# Tuning a helical minibinder against the exodeoxyribonuclease 7 small subunit

Target, the exodeoxyribonuclease 7 small subunit: MTDKPVKDMSFEEAMRELEQVVSQLERGDVALEESIKLYERGAALKAQCEEKLKAAEEKVAAITLDRDGQPTGTTPVETD

Starting 68-residue minibinder: SSKIIKEAKEILEEILEIAPSPEDEIIKEIAKLYYLLIVFYAKSGDEEAAEELLNRFKNLLKYVIKNQ

Co-folded model of the target and the binder:
Amino acid sequence: MTDKPVKDMSFEEAMRELEQVVSQLERGDVALEESIKLYERGAALKAQCEEKLKAAEEKVAAITLDRDGQPTGTTPVETD
Amino acid sequence: SSKIIKEAKEILEEILEIAPSPEDEIIKEIAKLYYLLIVFYAKSGDEEAAEELLNRFKNLLKYVIKNQ
């Protein structure tokens, strides 16, 4: 588990941390107080992971080029 | 809730089997992240968010199949 602020985590760091949170919650042997802390940690990681997921999907869309038949957009996402 | 997680796991496993190339490494990581987020939302009781992500995850699978 890293001490790095969640906002500064890389894609893999955030995913690894979220995987640890999910794994511990799935065990079912975590005390209530620990579960609350895990959900709080997971909520922070979730927001960061969603941002990174969106960014990763945009990169993939740029690689796949145009989608013929798109109703409105004719250019792949060429965002920043 | 466990139904959503089971579906998400099946989609993840399909993507990991279909996408062996280096270009697919990013796609595999996206798939793993989708799965973790879906599980977290489902476990935290936010089934609407889990369902929305599951639908997006299904679209990723269609993309992977199309580009096979």
């Amino acid at each position: 588990m890293t001490d790095k602020p969640v906002k500064d985590m890389s894609f893999e760091e955030a995913m690894r941390e979220l995987e640890q949170v999910v794994s511990q919650l799935e065990r079912g042997d975590v005390a209530l107080e620990e579960s609350i802390k895990l959900y709080e940690r997971g909520a922070a990681l979730k927001a960061q992971c969603e941002e990174k997921l969106k960014a990763a999907e945009e990169k993939v869309a740029a690689i796949t080029l145009d989608r013929d038949g798109q109703p409105t957009g004719t250019t792949p996402v060429e965002t920043d | 809730s466990s139904k959503i997680i089971k579906e998400a796991k099946e989609i993840l496993e399909e993507i990991l089997e279909i996408a062996p190339s280096p270009e697919d490494e990013i796609i595999k990581e996206i798939a793993k992240l989708y799965y973790l987020l879906i599980v977290f939302y489902a476990k935290s009781g936010d089934e609407e968010a889990a369902e929305e992500l599951l639908n997006r995850f299904k679209n990723l699978l269609k993309y992977v199949i199309k580009n096979q």

The site lay along the target's helices, where nonpolar residues such as Phe11, Met15, Leu18, Val22 and Leu53 were bordered by glutamates and lysines. The binder covered it mainly with helix 2, with some help from helix 3. All structures and changes in binding were computed, and none was measured.

## Binder helix 2 and its flanks

Trial 1 made p.Tyr34Asn and p.Ser44Asp, and relative to the running best, the starting design, binding was predicted to be worse. Binder Tyr34 had rested against target Leu53 and hydrogen-bonded to target Glu57, while binder Ser44 touched target Tyr39. The variant could not be placed reliably. The shorter asparagine may have fallen short of both partners, but the aspartate could also have been responsible.

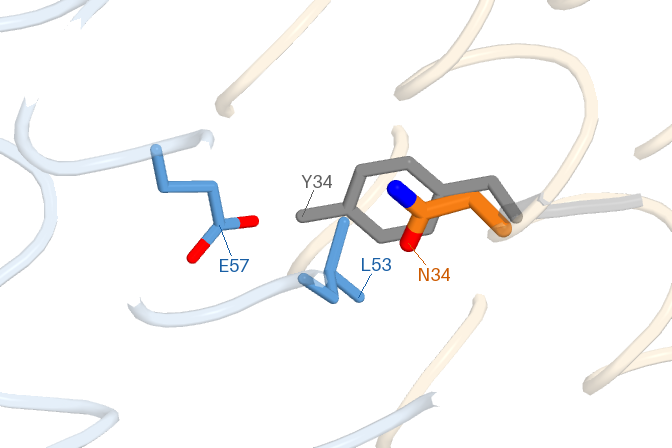
The p.Tyr34Asn change near target Leu53 and Glu57, with the old side chain gray, the new one orange and target residues blue. Only one of the repeated predictions is pictured each time, with dashes for its possible hydrogen bonds; a bond that most other predictions lack is treated as absent in the text.

Given p.Glu23Ala, p.Glu29Asp, p.Leu36Ile and p.Tyr63Gln in trial 2, predicted binding dropped. Binder Glu23 had no lasting partner, but binder Glu29 had touched target Phe11, binder Leu36 target Met15, Leu18 and Glu19, and binder Tyr63 target Val60 and Thr64. No dependable model of the complex emerged, leaving the cause open.

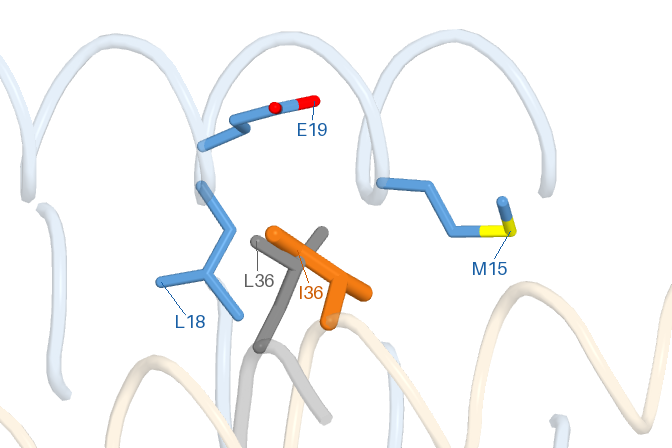
The p.Leu36Ile change beside target Met15, Leu18 and Glu19.

When trial 3 introduced p.Tyr41Leu, the prediction was tighter binding. In the binder, Leu41 kept the tyrosine's contact with target Lys46 but gave up its hydrogen bond to target Glu50, while Leu36 shifted from target Met15 to Val22. Exposed hydrogen bonds compete with water, so this one may have been worth less than a compact fit against the lysine's carbon chain. The change was carried forward.

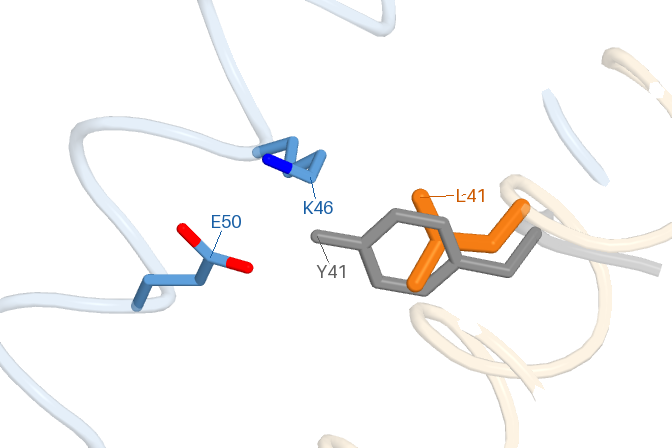
The p.Tyr41Leu change beside target Lys46 and Glu50.

For the binder carrying p.Ser44Gln and p.Arg56Leu in trial 4, predicted association was strongly disfavored relative to the running best. Binder Arg56 had formed a salt bridge with target Glu57, which leucine cannot do, and glutamine added bulk beside target Tyr39. Either could have mattered, since the variant's position on the target was uncertain.

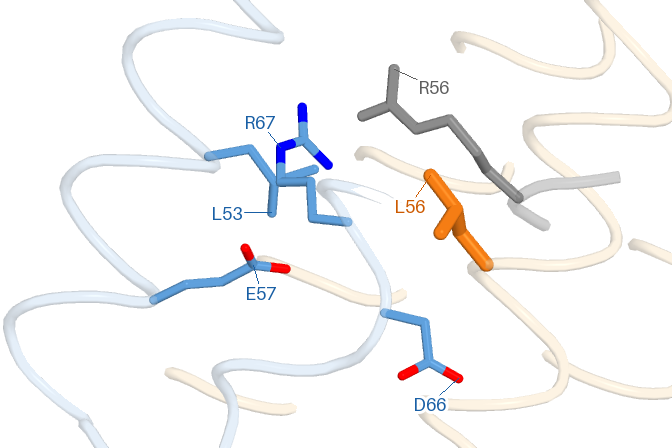
The p.Arg56Leu change with target Leu53, Glu57, Asp66 and Arg67.

## The middle of binder helix 2

Trial 5 introduced p.Leu36Val alone, and the result was a decline in predicted binding. Binder Val36 still met target Leu18 and Glu19 but no longer reached Val22. In this setting, the smaller side chain probably covered the patch less well.

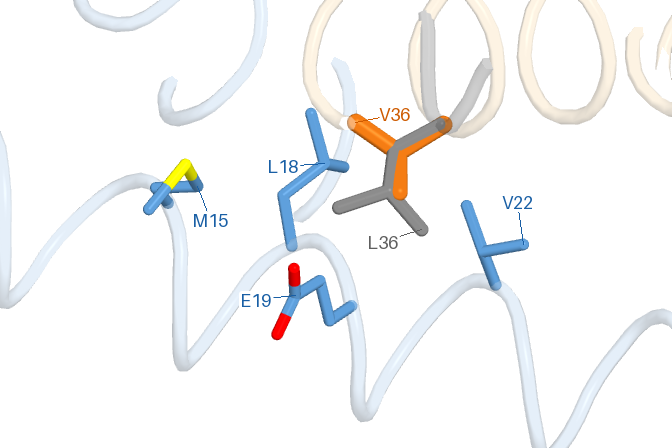
The p.Leu36Val change near target Met15, Leu18, Glu19 and Val22.

Trial 6 combined p.Ile30Tyr, p.Leu36Asp and p.Leu37Ile, which were predicted to bind far worse than the running best. Binder Ile30 had lain against target Leu53, Ala56 and Glu57, and binder Leu37 against target Leu18 and Lys46. No trustworthy pose was found. Aspartate was a plausible culprit, bringing negative charge toward the target's nonpolar Leu18 and acidic Glu19, but it was not tested alone.

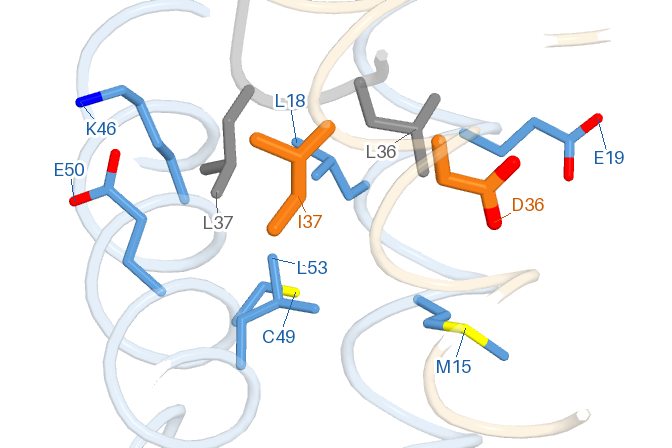
The p.Leu37Ile and p.Leu36Asp changes among target Met15, Leu18, Glu19, Lys46, Glu50 and Leu53.

## The two ends of binder helix 2

With p.Ile26Glu in trial 7, predicted binding rose. Binder Ile26 had touched target Val60, whereas the glutamate formed salt bridges with target Lys52 and Lys59. Binder Ile27 also lost target Val60, and binder Tyr63 gained target Ile63. Complementing the lysines apparently outweighed the lost nonpolar contact, and the change was kept.

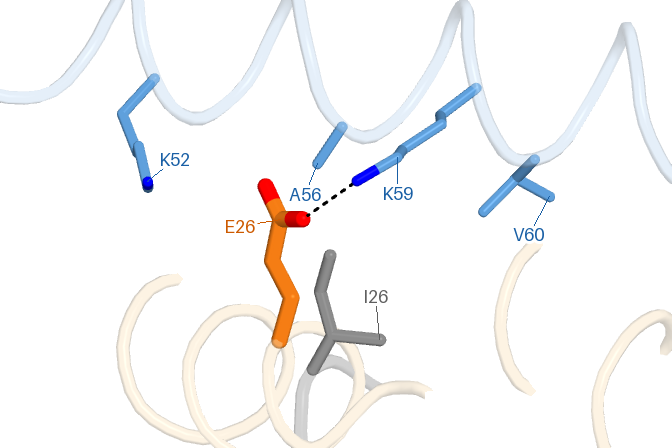
The p.Ile26Glu change near target Lys52, Ala56, Lys59 and Val60.

When trial 8 introduced p.Glu26Tyr, p.Glu29Asp and p.Leu33Tyr, the model pointed to much looser binding. Tyrosine at binder position 26 could not make the salt bridges, and position 29 stayed acidic near target Glu12. Binder Leu33 had sat among target Phe11, Met15, Cys49 and Leu53, where a ring may have been too bulky. Without a reliable pose, these remained guesses.

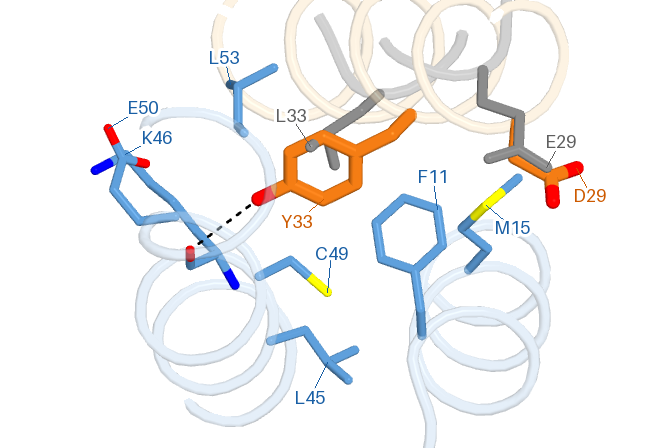
The p.Leu33Tyr and p.Glu29Asp changes near target Phe11, Met15, Cys49 and Leu53.

For the binder carrying p.Leu36Val, p.Val39Arg and p.Lys43Leu in trial 9, computed association was favored over the running best. Binder Arg39 kept contact with target Val22 and added salt bridges to target Glu19 and Glu26. Binder Leu43 traded target Leu25 for Val22 and preserved a backbone hydrogen bond to target Tyr39. Binder Val36 now reached target Val22 too. Since that valine had been unfavorable alone, its companions probably supplied the gain. All three were kept.

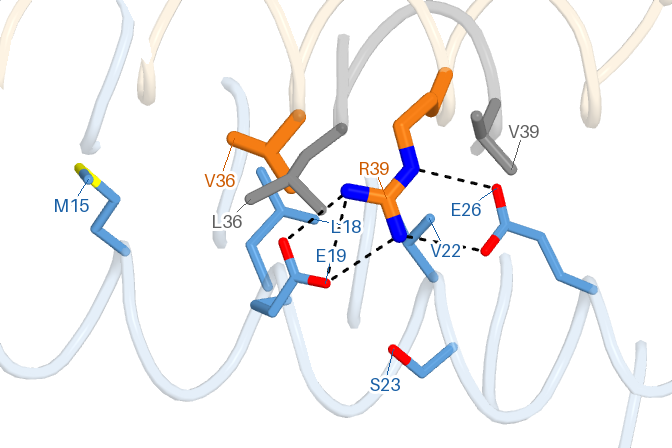
The p.Leu36Val and p.Val39Arg changes near target Leu18, Glu19, Val22 and Glu26.

## Around target Phe11 and Tyr39

Trial 10 introduced p.Leu33Ser, p.Arg39Val, p.Lys62Glu and p.Tyr63Ser, and what followed was a large decline in predicted binding. Binder Ser33 retained only target Met15, binder Val39 lacked the arginine's salt bridges, and binder Ser63 merely grazed target Thr64. Binder position 62 stayed clear of the target. Nonpolar and charged contacts disappeared together, so their shares could not be separated.

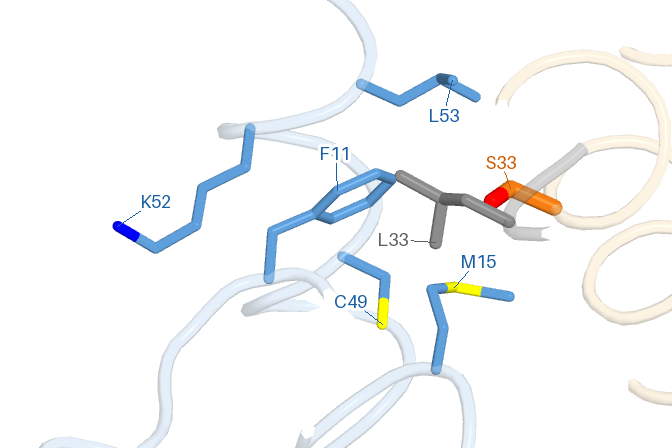
The p.Leu33Ser change near target Phe11, Met15, Cys49, Lys52 and Leu53.

Relative to the running best, p.Ser44Ala in trial 11 probably bound about the same. Both binder side chains touched target Tyr39, suggesting that the hydroxyl contributed little. Serine stayed.

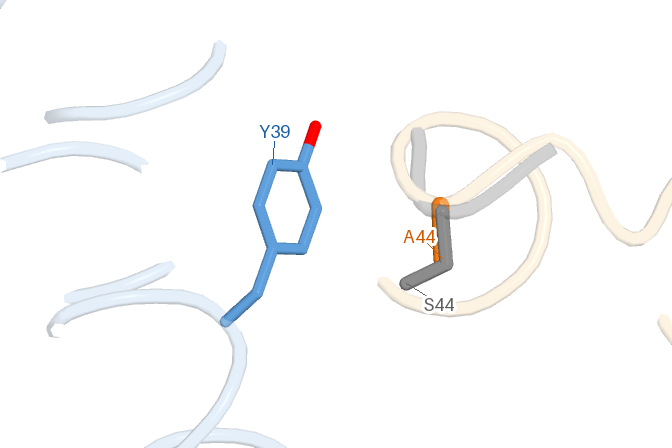
The p.Ser44Ala change beside target Tyr39.

Given p.Leu33Ala and p.Ile65Lys in trial 12, predicted binding rose. Binder Ala33 kept target Phe11 and Met15 but lost Cys49 and Leu53. Meanwhile, binder Glu29 gained target Met15, and binder Ile30 gained target Leu53 and Glu57. The small side chain may have let the helix settle closer, although an indirect effect of binder Lys65, which lay off the interface, could not be excluded. Both changes were carried forward.

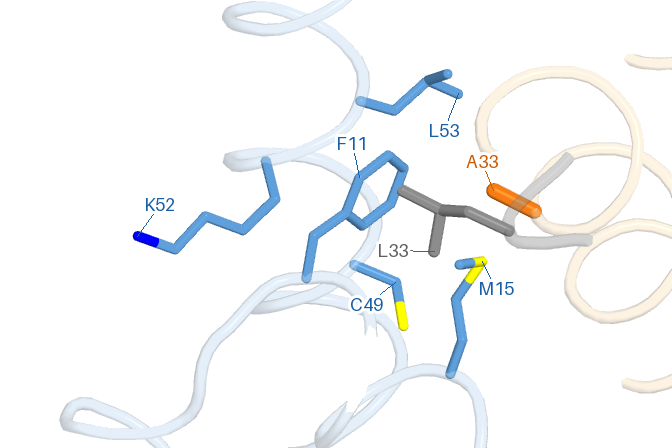
The p.Leu33Ala change near target Phe11, Met15, Cys49, Lys52 and Leu53.

When trial 13 introduced p.Phe40Ala, the prediction was much looser binding. Binder Phe40 had filled a hollow lined by target Leu18, Val22, Tyr39, Gly42, Ala43 and Lys46. Alanine reached only Leu18, and binder Leu43 lost its backbone hydrogen bond. New contacts elsewhere, including a hydrogen bond from binder Arg39 to target Ser23, did not compensate, suggesting that the ring was an anchor.

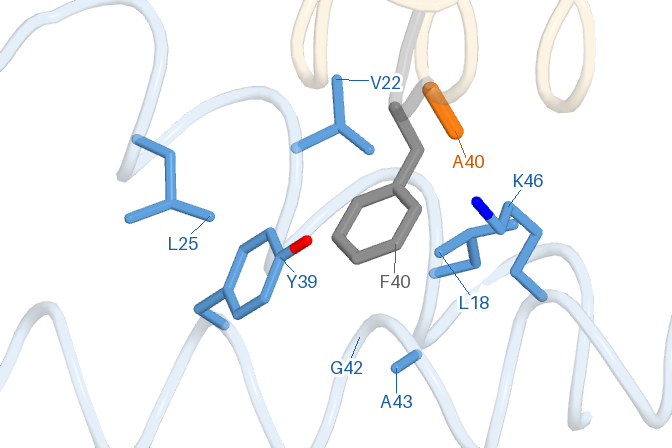
The p.Phe40Ala change among target Leu18, Val22, Leu25, Tyr39, Gly42, Ala43 and Lys46.

For the binder carrying p.Phe40Glu in trial 14, predicted association was heavily disfavored relative to the running best, and no credible pose emerged. Glutamate is longer than alanine but would pay to bury its charge, even near target Lys46. The hollow seemed to need nonpolar bulk.

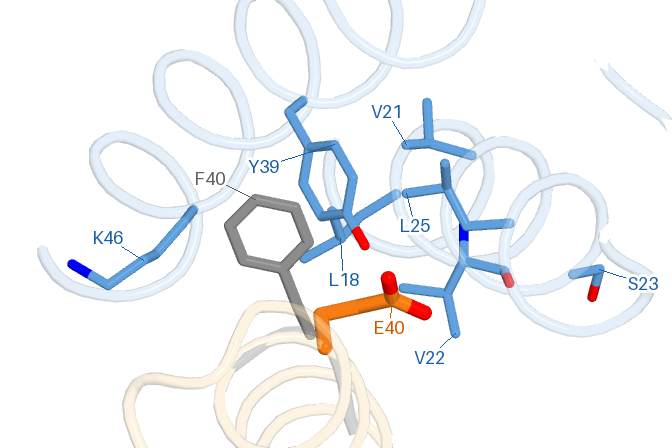
The p.Phe40Glu variant laid onto the earlier design's pose, near target Leu18, Val22, Leu25, Tyr39 and Lys46.

## Along the binding face and its rim

Trial 15 introduced p.Glu29Leu, p.Val36Ile, p.Leu37Ile and p.Lys62Glu, and the result was an improvement in predicted binding. Binder Leu29 lay against target Phe11, Glu12 and Met15 without the old like-charge pairing with Glu12. Binder Ile36 added target Met15, while binder Ile37 kept target Lys46 and Cys49 but left Glu50. Binder Glu62 had no lasting partner. Less repulsion and fuller nonpolar cover plausibly helped, though no change was isolated. All four were kept.

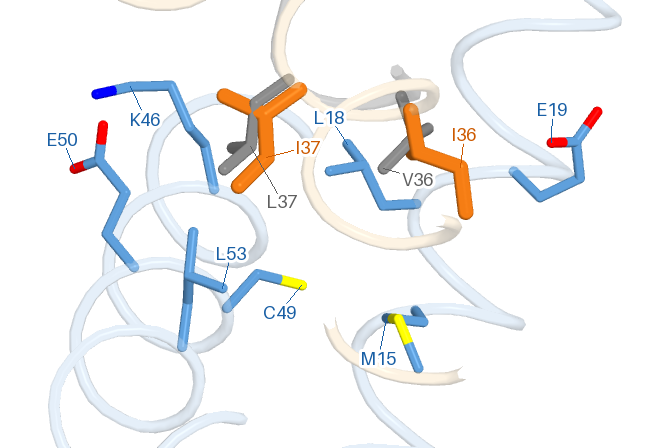
The p.Leu37Ile and p.Val36Ile changes near target Met15, Leu18, Glu19, Lys46, Cys49 and Glu50.

Trial 16 combined p.Glu26Pro, p.Ile27Gly, p.Leu43Met and p.Tyr63Phe, which probably bound about as well as the running best. Binder positions 26 and 27 lost their contacts, including the salt bridge to target Lys59, and binder Phe63 could not hydrogen-bond to target Thr64. Binder Met43 traded target Val22 for Leu25. The contacts did not explain why these losses cost so little, and the changes were not adopted.

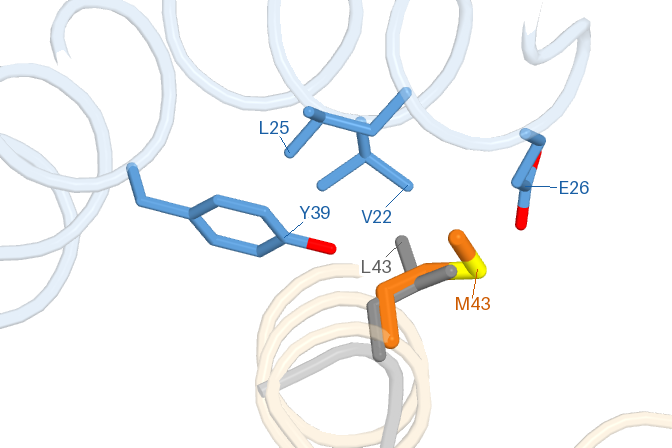
The p.Leu43Met change near target Val22, Leu25, Glu26 and Tyr39.

With p.Ala33Trp, p.Leu43Ile, p.Ser44Arg and p.Tyr63Ser in trial 17, predicted binding dropped sharply. Binder Trp33 reached target Cys49, Glu50 and Leu53 but left Phe11, and binder Ile27, Leu29 and Ile37 each lost contact with a partner, as though the ring had wedged the helices apart. Binder Ile43 kept the backbone hydrogen bond and binder Arg44 leaned on target Tyr39, but binder Ser63 only brushed target Thr64, offering another possible cause.

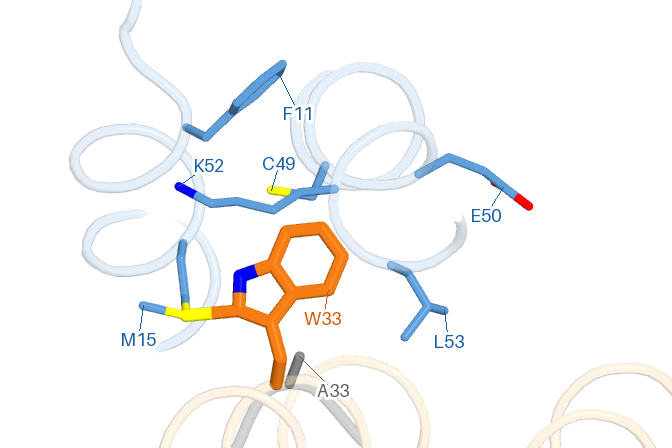
The p.Ala33Trp change near target Phe11, Met15, Cys49, Glu50 and Leu53.

When trial 18 introduced p.Ala33Ser, p.Ala49Gly and p.Tyr63Glu, much looser binding was predicted. Binder Ser33 kept the alanine's partners but set a hydroxyl against nonpolar surface, and binder Glu63 lost target Val60 and Thr64. Binder Gly49 lay away from the target but may have destabilized helix 3, as glycine often does in helices.

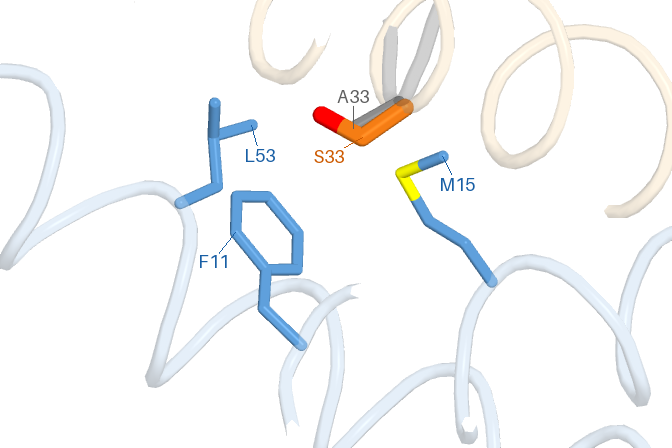
The p.Ala33Ser change near target Phe11, Met15 and Leu53.

For the binder carrying p.Ile30Lys and p.Leu43Asn in trial 19, computed association was strongly disfavored relative to the running best. Binder Lys30 lost target Leu53 and Glu57 and brought its charge near target Lys59. Binder Asn43 kept the backbone hydrogen bond but left target Val22 and Glu26. Both changes replaced nonpolar cover with polar groups, and either could have been costly.

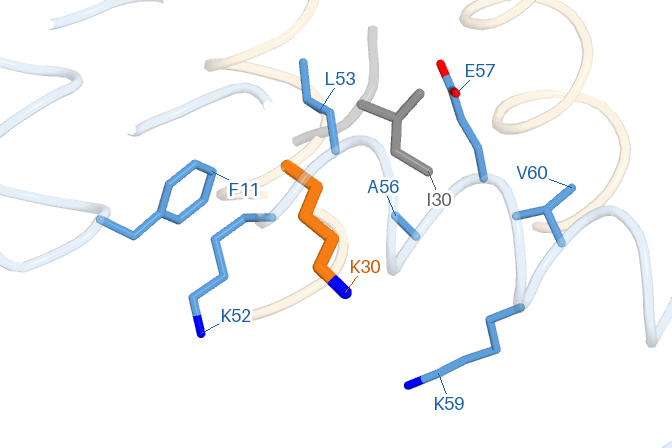
The p.Ile30Lys change near target Leu53, Ala56, Glu57, Lys59 and Val60.

## The whole interface

The best design overall came from trial 15. It had a confidently modelled interface and was predicted to bind far better than the start.

Its sequence: SSKIIKEAKEILEEILEIAPSPEDEEIKLIAKAYYIIIRFLALSGDEEAAEELLNRFKNLLEYVKKNQ

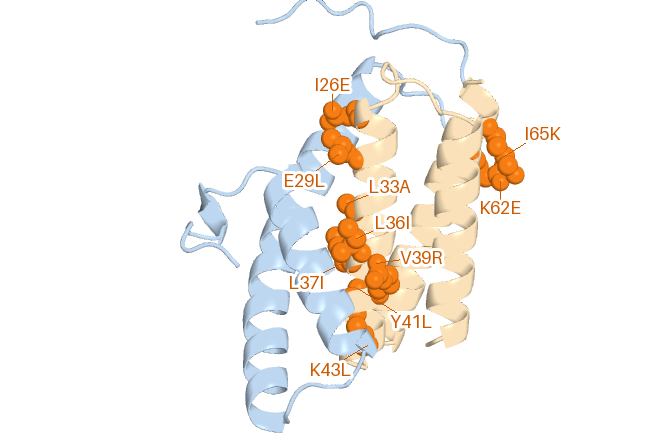
The final complex, with the target pale blue, the binder pale orange and side chains that differ from the start as orange spheres.

The predictions favored a largely nonpolar face on binder helix 2, anchored by Phe40 between target Leu18, Val22 and Tyr39. Along that face, they favored the binder's Leu29 and small Ala33 over target Phe11 and Met15, Ile30 against target Leu53, Ile36 and Ile37 in the middle, and Leu41 and Leu43 near the anchor. Much of this evidence came from grouped changes.

At the rim, they favored complementary charge: binder Arg39 between target Glu19 and Glu26 and, less consistently, binder Glu26 near target Lys59. The binder's Tyr34, Arg56 and Tyr63 were also retained, though none was tested alone.

The clearest thing to avoid was shrinking or charging binder position 40. The predictions also went against variants with aromatic or polar residues at binder position 33, charge at 30 or 36, polar replacements for Tyr63, or side chains larger or more polar than serine at 44.